# A minibinder and its interface with the biotin carboxyl carrier protein

The starting design was an 80-residue minibinder set against the biotin carboxyl carrier protein of acetyl-CoA carboxylase, from the Terrabacteria group. Every target–binder structure described here was modelled, and every binding outcome is a prediction drawn from those models.

Target sequence: MNQKQEREVRDVTKTDYLNQVLQLMERFTESEMTGLQLEVDGLKLNLKKEVKEIVQNIASTPMVQPVIEVSPVSQTQVMTTAPIETTLPKEQTNIQEVKAPLVGTFYGSNAPGAKAFVSVGDQVKKGQPLCIIEAMKVMNEIESPCDGIIKEIKVTNEEAIGYDQVLMLIEV

Starting binder sequence: SLRVLRLLIRLMDEAEAVRRAVARRIRGLSPEERRRIMRIVTMYLYIRIVYELQENTPPSVIRYLEITFPGGTVRQIPPP

Modelled complex:
């Protein structure tokens, strides 16, 4: 690795640190991540993208890019993309399947003995946690893809789950 | 701390490279199928980022790590 920095002994370390933070922020911006929280000794990062700029009066400050407020030129075009209730892939009209995106172990709650995220008959919102799949010592919260009512849960706590296995059904 | 940042950046670069390679290979599928596959691949790659950070840093150095993206949240199991 070439080091192209004008270096002095201690300033090199601070410069490298800031450079790495900036590179991380760049990767985060280009990625599919919408949030990244990292806490290590001496550093606490909380990066977040807001996807809904249409109602951006929400006033969450974006990661500050101090620029001249470039006018809202795209206002009209963005709004016209709202028309559609997309034609759902329709395998089961009014039923949405929640499938496992990975192999792992199913948990219906945050911890042993804890209250389940959802039960049959519960109303859920898009983005609401439904379950956890644990793989490789990493917890993966699976969120509801839609608003609806839990019609059936096809798996049980601590069950081994295959890829693309249907976990539950949501009535839309 | 600096070592964690460098590792995370490398893992993110590797994940993007894989995402691009998969995207190229599935270009012939319908937009809906491509979107589904990319979501699954992305989740798996982010799980791997968290896993690799946990396995390649001493215990308790990372006090919290969480990645949020469309379709889910991946986080480490907090150290005691």
């Amino acid at each position: 690795m070439n080091q192209k920095q004008e270096r002095e002994v201690r300033d090199v370390t601070k410069t490298d640190y800031l450079n790495q933070v900036l590179q991380l922020m760049e990767r985060f911006t280009e990625s599919e991540m919408t949030g990244l929280q990292l806490e290590v000794d001496g550093l606490k990062l909380n990066l977040k993208k807001e996807v809904k700029e249409i109602v951006q009066n929400i006033a969450s400050t974006p990661m500050v890019q101090p620029v001249i407020e470039v006018s809202p030129v795209s206002q009209t075009q963005v709004m016209t993309t709202a028309p559609i209730e997309t034609t759902l892939p329709k395998e089961q009209t009014n039923i949405q399947e929640v499938k496992a995106p990975l192999v792992g172990t199913f948990y219906g709650s945050n911890a042993p003995g804890a209250k389940a995220f959802v039960s049959v008959g519960d109303q859920v919102k898009k983005g609401q946690p439904l379950c956890i799949i644990e793989a490789m010592k990493v917890m993966n919260e699976i969120e509801s893809p839609c608003d609806g009512i839990i019609k059936e849960i096809k798996v049980t706590n601590e069950e081994a789950i295959g890829y693309d296995q249907v976990l539950m059904l949501i009535e839309v | 701390s600096l070592r964690v940042l460098r590792l995370l950046i490398r893992l993110m670069d590797e994940a993007e490279a894989v995402r691009r390679a998969v995207a190229r290979r599935i270009r012939g599928l319908s937009p809906e199928e491509r979107r589904r596959i990319m979501r699954i691949v992305t989740m798996y790659l982010y799980i791997r980022i968290v896993y690799e950070l946990q396995e390649n840093t001493p215990p308790s150095v990372i006090r919290y790590l969480e990645i949020t993206f469309p379709g889910g949240t991946v986080r480490q199991i907090p150290p005691p």

The binder's first helix lay along a target helix, presenting Leu2, Leu5, Ile9 and Met12 to a surface that included target Tyr17, Gln20, Leu24 and Phe28. Its second helix bridged two regions, with binder Tyr46 against target Glu32 and Met33, and binder Ile47 against target Val138 and Asn140. Each binder strand made backbone hydrogen bonds with a target strand, the first along Thr34 to Glu39 and the second along Met139 to Glu141.

Each round made substitutions in the best binder so far, called the parent sequence, and was judged against it.

## The second helix and the tail

Round 1 changed isoleucine 47 to serine and isoleucine 77 to proline, and the pair was favored by the calculation. Binder Ile47 had rested against target Val138 and Asn140, whereas Ser47 hydrogen-bonded to Asn140. In the tail, Pro77 kept the isoleucine's contacts with target Lys137 and Met139. A small hydroxyl plausibly suits the asparagine's amide better than a hydrocarbon does, but neither substitution was tested alone. Both entered the parent sequence.

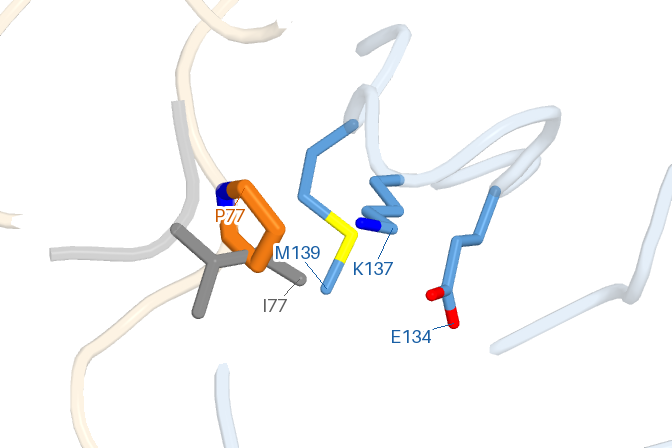
Isoleucine 77 to proline beside target Glu134, Lys137 and Met139, with the old side chain gray, the new one orange and the target residues blue. Dashes in these pictures mark polar contacts in a single prediction; the text counts only contacts that most of the models share.

## Where the helices meet the target

In round 2, methionine 12 to tryptophan was predicted to destabilize the complex. Met12, on the first helix, had nestled among target Leu24, Arg27, Phe28 and Met33. Tryptophan reached target Ser31 but lost Leu24 and Phe28, and binder Tyr46 lost its hold on target Glu32. The rigid ring was probably too bulky for this junction, and methionine stayed.

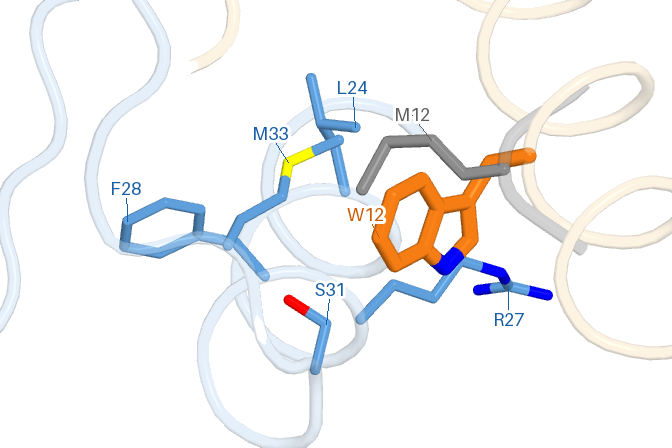
Methionine 12 to tryptophan, with target Leu24, Arg27, Phe28, Ser31 and Met33.

Round 3 combined leucine 5 to valine with tyrosine 51 to aspartate, and the modelled interaction got far weaker. On the first helix, the shorter valine gave up target Tyr17 and Leu43, keeping Gln20 and picking up Leu24. On the second, aspartate only grazed target Met136, where the tyrosine had rested. Either loss of nonpolar contact could have mattered, and both substitutions were discarded.

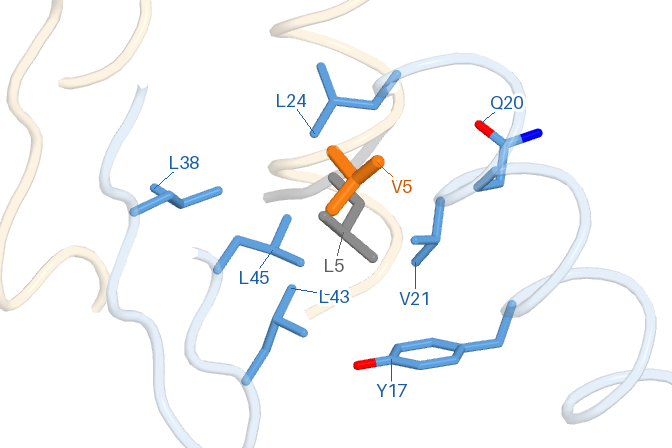
Leucine 5 to valine, among target residues including Tyr17, Gln20, Leu24 and Leu43.

Methionine 12 to glutamate, in round 4, left the prediction about unchanged. Glutamate made only glancing contact with target Arg27, Ser31 and Met33, so the methionine's snug fit was apparently dispensable, or was offset by placing a negative charge near the arginine. This suggests that tryptophan's problem was its size more than the contacts it surrendered. The parent sequence kept Met12.

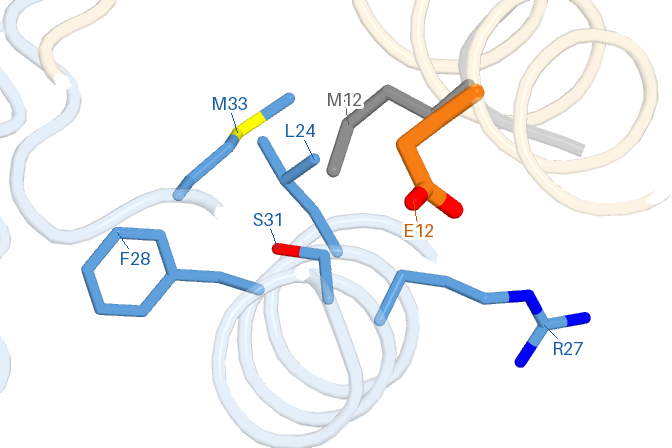
Methionine 12 to glutamate, with target Leu24, Arg27, Phe28, Ser31 and Met33.

The calculation disfavored round 5, tyrosine 46 to aspartate. From the second helix, tyrosine had leaned on target Glu32 and Met33 and hydrogen-bonded to the Glu32 backbone. Aspartate lost these contacts and put its negative charge close to that of Glu32. Lost contact and repulsion were both plausible costs, and tyrosine was retained.

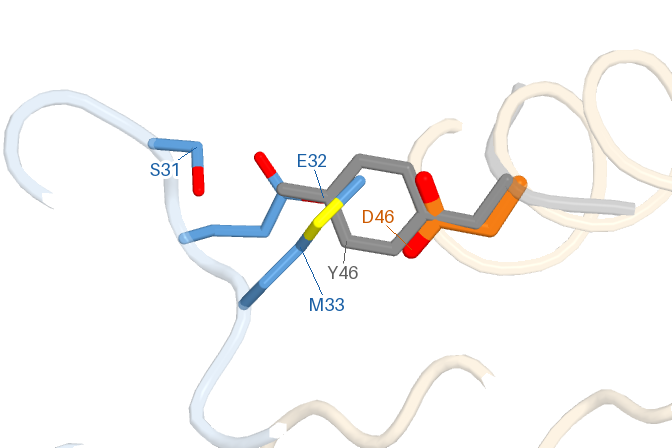
Tyrosine 46 to aspartate, near target Ser31, Glu32 and Met33.

## The strands and the neighboring helix

Round 6 changed arginine 63 to lysine and phenylalanine 69 to leucine, which together weakened the modelled interaction. Both positions lie on the first strand. Lys63 kept the backbone pairing with target Glu39 but lost the arginine's salt bridge to target Asp41. Leu69 settled against target Met33, which phenylalanine had only brushed, while binder Met12 lost target Leu24 and Phe28. The missing salt bridge or the rearranged packing might have been responsible, and neither substitution was kept.

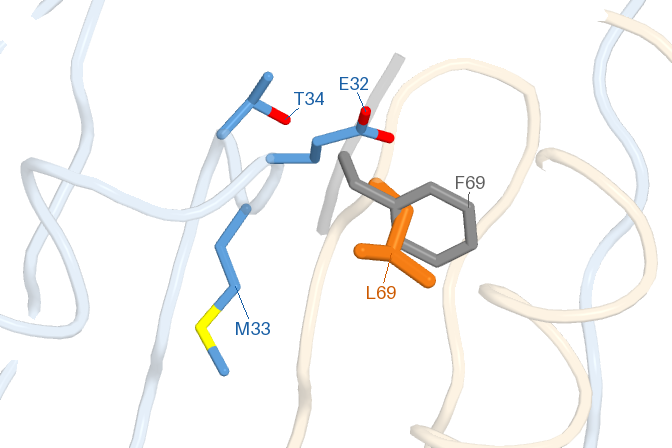
Phenylalanine 69 to leucine, beside target Glu32, Met33 and Thr34.

Tyrosine 51 to phenylalanine and glutamate 66 to proline, in round 7, were predicted to destabilize the complex. Phe51 still met target Met136. Pro66 kept a backbone hydrogen bond with target Gln37 but lost the one made by the glutamate side chain. Proline lacks a backbone NH and generally fits strands poorly, making it a reasonable suspect, though the tyrosine's missing hydroxyl could also have counted. The pair was dropped.

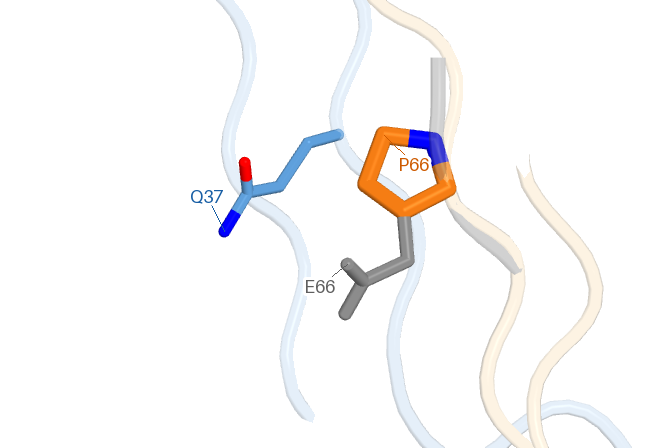
Glutamate 66 to proline, opposite target Gln37.

With valine 74 to histidine in round 8, the modelled interaction again got weaker. On the second strand, histidine preserved the valine's contact with target Asn140 and added a hydrogen bond to it. Farther away, binder Ile62 lost target Val40, and binder Glu66 lost its side-chain bond to target Gln37. The local contacts did not explain the result. Valine remained.

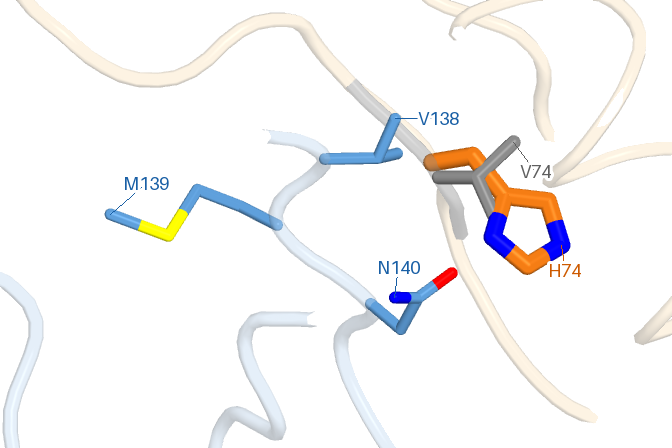
Valine 74 to histidine, alongside target Val138, Met139 and Asn140.

Round 9, tyrosine 46 to isoleucine, was disfavored by the calculation. Isoleucine scarcely reached target Met33 and could not replace the hydrogen bond to the target Glu32 backbone. Because this side chain is uncharged, repulsion alone could not account for the position's sensitivity. The substitution was set aside.

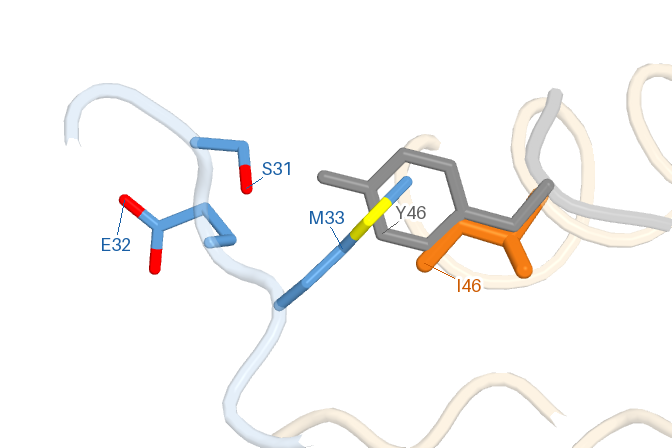
Tyrosine 46 to isoleucine, near target Ser31, Glu32 and Met33.

Round 10 changed tyrosine 46 to glutamate, which was also predicted to destabilize the complex. Glutamate was long enough to lie against target Met33, but it lost the tyrosine's contact and hydrogen bond with target Glu32. Aspartate and isoleucine had shared that loss, suggesting that the ring's reach and its hydroxyl mattered. Tyr46 stayed in the parent sequence.

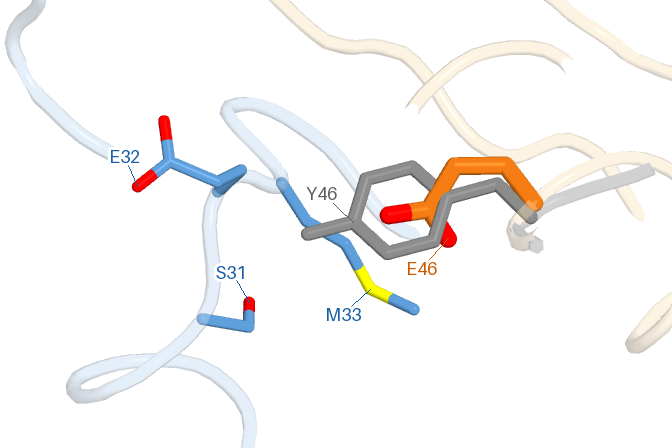
Tyrosine 46 to glutamate, near target Ser31, Glu32 and Met33.

## The loop before the first strand

In round 11, isoleucine 62 to leucine made the modelled interaction stronger. Isoleucine had sat against target Val40, whereas leucine only skimmed target Leu38, Glu39 and Val40. The gains appeared elsewhere: binder Val61 formed a backbone hydrogen bond with target Asp41, binder Ser1 also met Asp41, and binder Glu66 fitted more closely against target Gln37. Moving the side chain's branch point away from the backbone may have let the strand pairing extend. Leu62 was carried forward.

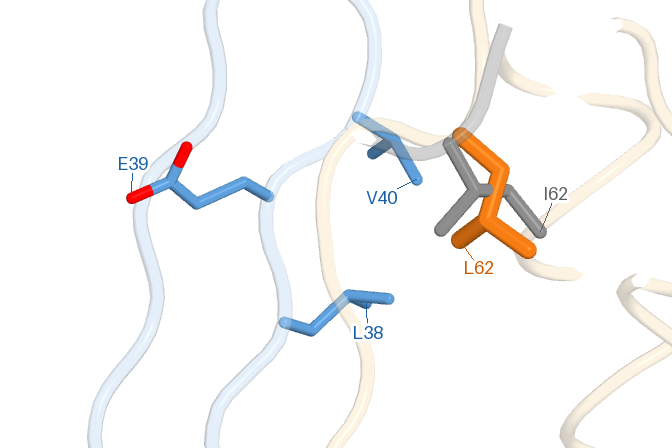
Isoleucine 62 to leucine, beside target Leu38, Glu39 and Val40.

## The helical faces

Arginine 6 to glycine, in round 12, made no appreciable difference to the prediction. In the parent sequence, this first-helix arginine lay against target Gln20, which glycine hardly touched. That contact seemed to contribute little, and the substitution was not adopted.

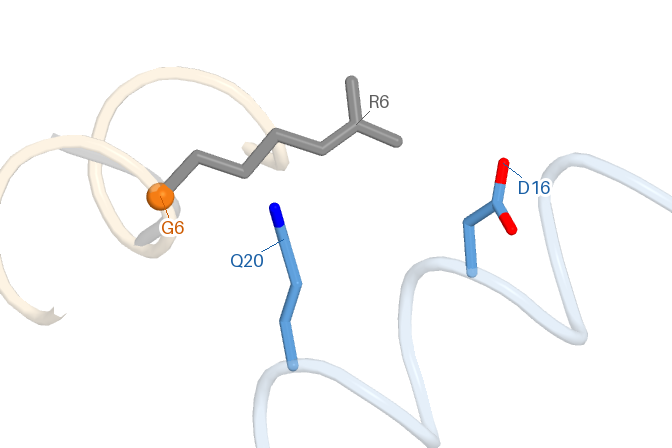
Arginine 6 to glycine, with target Asp16 and Gln20.

Round 13 paired isoleucine 9 to tryptophan with serine 47 to valine, and was strongly disfavored by the calculation. Trp9 kept target Gln23, Leu24 and Arg27 but lost Gln20, and nearby binder Met12 lost target Leu24. Val47 traded the hydrogen bond to target Asn140 for nonpolar contact with target Met136 and Val138. Crowding on the first helix, the lost hydrogen bond, or both could explain the drop. Neither substitution was retained.

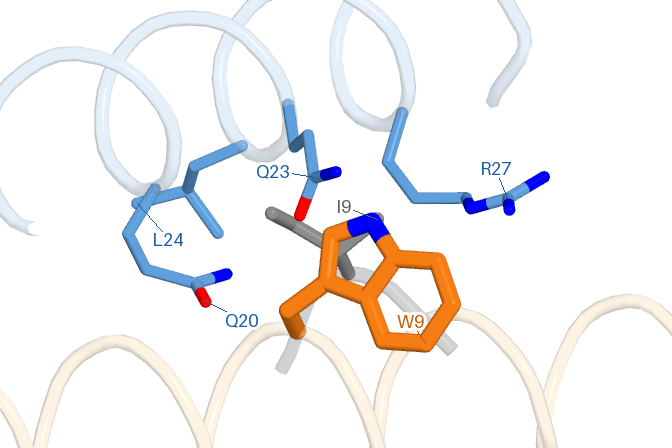
Isoleucine 9 to tryptophan, facing target Gln20, Gln23, Leu24 and Arg27.

## The first strand and the turn beyond it

Leucine 65 to tryptophan, in round 14, was predicted to destabilize the complex greatly. Leucine had made only faint contact with target Leu36, Gln37 and Leu38. Tryptophan pressed against Leu38, but binder Glu66 lost its side-chain contacts with target Gln37, and binder Met12 lost target Phe28. The large ring probably disturbed the surrounding fit. Leucine stayed.

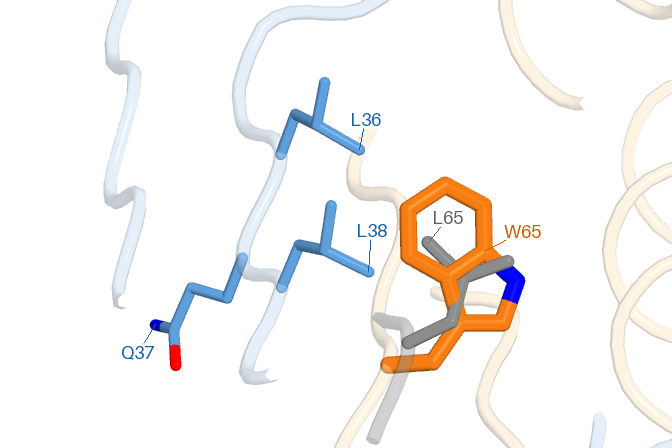
Leucine 65 to tryptophan, along target Leu36, Gln37 and Leu38.

Round 15 changed glycine 71 to aspartate, and the modelled interaction became much weaker. Glycine, in the loop between the strands, had lain just within reach of target Glu141 and Glu143. Aspartate found no stable contact, and binder Thr73 no longer rested against Glu141. The turn may need glycine's backbone freedom, or the acidic target surface may repel another carboxylate. Glycine was kept.

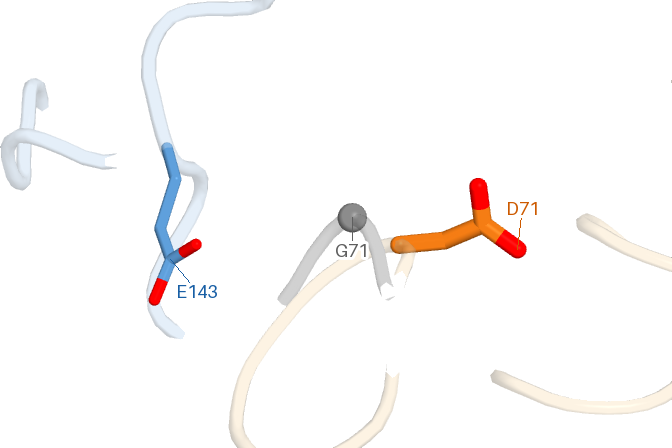
Glycine 71 to aspartate, with target Glu143.

The calculation was essentially indifferent to round 16, tyrosine 64 to lysine with threonine 68 to lysine. Lys64 kept the backbone pairing with target Glu39 and added a hydrogen bond to target Gln37. Lys68 reproduced the threonine's backbone bonds to target Thr34 and Gly35. These positions appeared to work mainly through their backbones. The parent sequence stood.

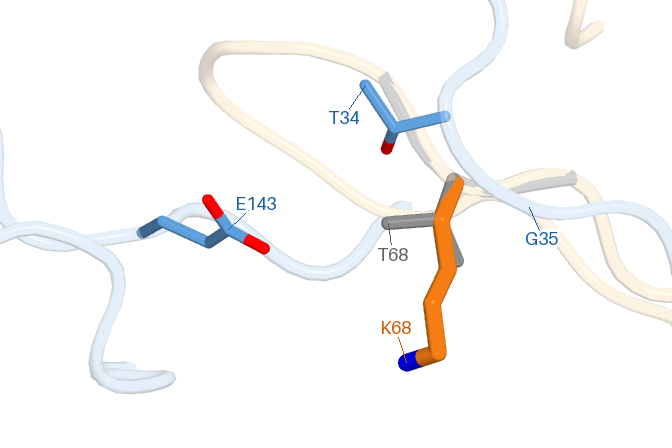
Threonine 68 to lysine, with target Thr34, Gly35 and Glu143.

## Helix and strand surfaces

Round 17, isoleucine 40 to asparagine, was predicted to stabilize the complex. On the second helix, isoleucine had made only marginal contact with target Pro101 and Tyr163. Asparagine fitted against both and hydrogen-bonded to Tyr163. Its compact amide probably suited a site offering a polar partner as well as rings to lean on. Asn40 joined the parent sequence.

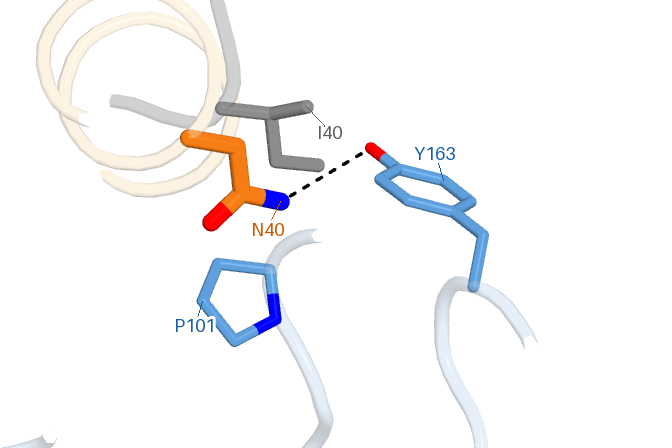
Isoleucine 40 to asparagine, beside target Pro101 and Tyr163.

In round 18, isoleucine 9 to threonine and threonine 68 to arginine left the modelled interaction about as strong as before. Thr9 lost target Leu24 and Arg27 but kept Gln23 and hydrogen-bonded to Gln20, perhaps an even trade. Arg68 preserved the backbone bonds to target Thr34 and Gly35, as lysine had. The pair was not carried forward.

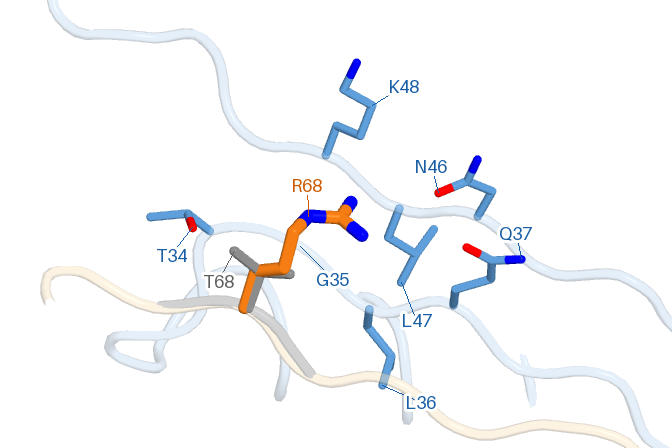
Threonine 68 to arginine, among target residues including Thr34, Gly35, Gln37 and Lys48.

## The whole interface

The best design came from round 17 and was strongly favored over the start by the calculation. It carried isoleucine 40 to asparagine, isoleucine 47 to serine, isoleucine 62 to leucine and isoleucine 77 to proline.

Final binder sequence: SLRVLRLLIRLMDEAEAVRRAVARRIRGLSPEERRRIMRNVTMYLYSRIVYELQENTPPSVLRYLEITFPGGTVRQPPPP

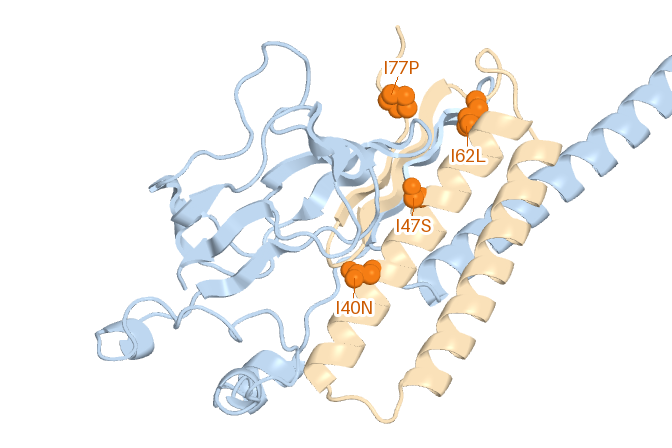
The final complex, with the target pale blue, the binder pale orange and the side chains that differ from the start as orange spheres.

## What the target wants from a binder

The predictions favored a binder that paired its backbone with both target strands and laid nonpolar side chains, including Leu5, Ile9 and Met12, along the target helix. Single substitutions gave the clearest preferences: tyrosine at binder position 46 to reach target Glu32 and Met33, asparagine at 40 to bond with target Tyr163, leucine at 62 beside the extended strand pairing, and glycine at 71 in the turn. Support for leucine at 5, tyrosine at 51, proline at 77 and a small hydroxyl at 47, facing target Asn140, came only from paired substitutions and was less certain. Binder positions 6, 64 and 68 tolerated the replacements tried, and positions 9 and 12 accepted polar side chains of modest size.

The calculations argued against tryptophan at binder positions 12 and 65, aspartate at 71, histidine at 74, and acidic or aliphatic replacements for Tyr46. Paired rounds also cast doubt on tryptophan at 9, proline at 66, and lysine at 63 with leucine at 69. Overall, the predictions favored side chains that fitted the available space and preserved neighboring contacts, and a new local contact did not by itself ensure a stronger modelled interaction.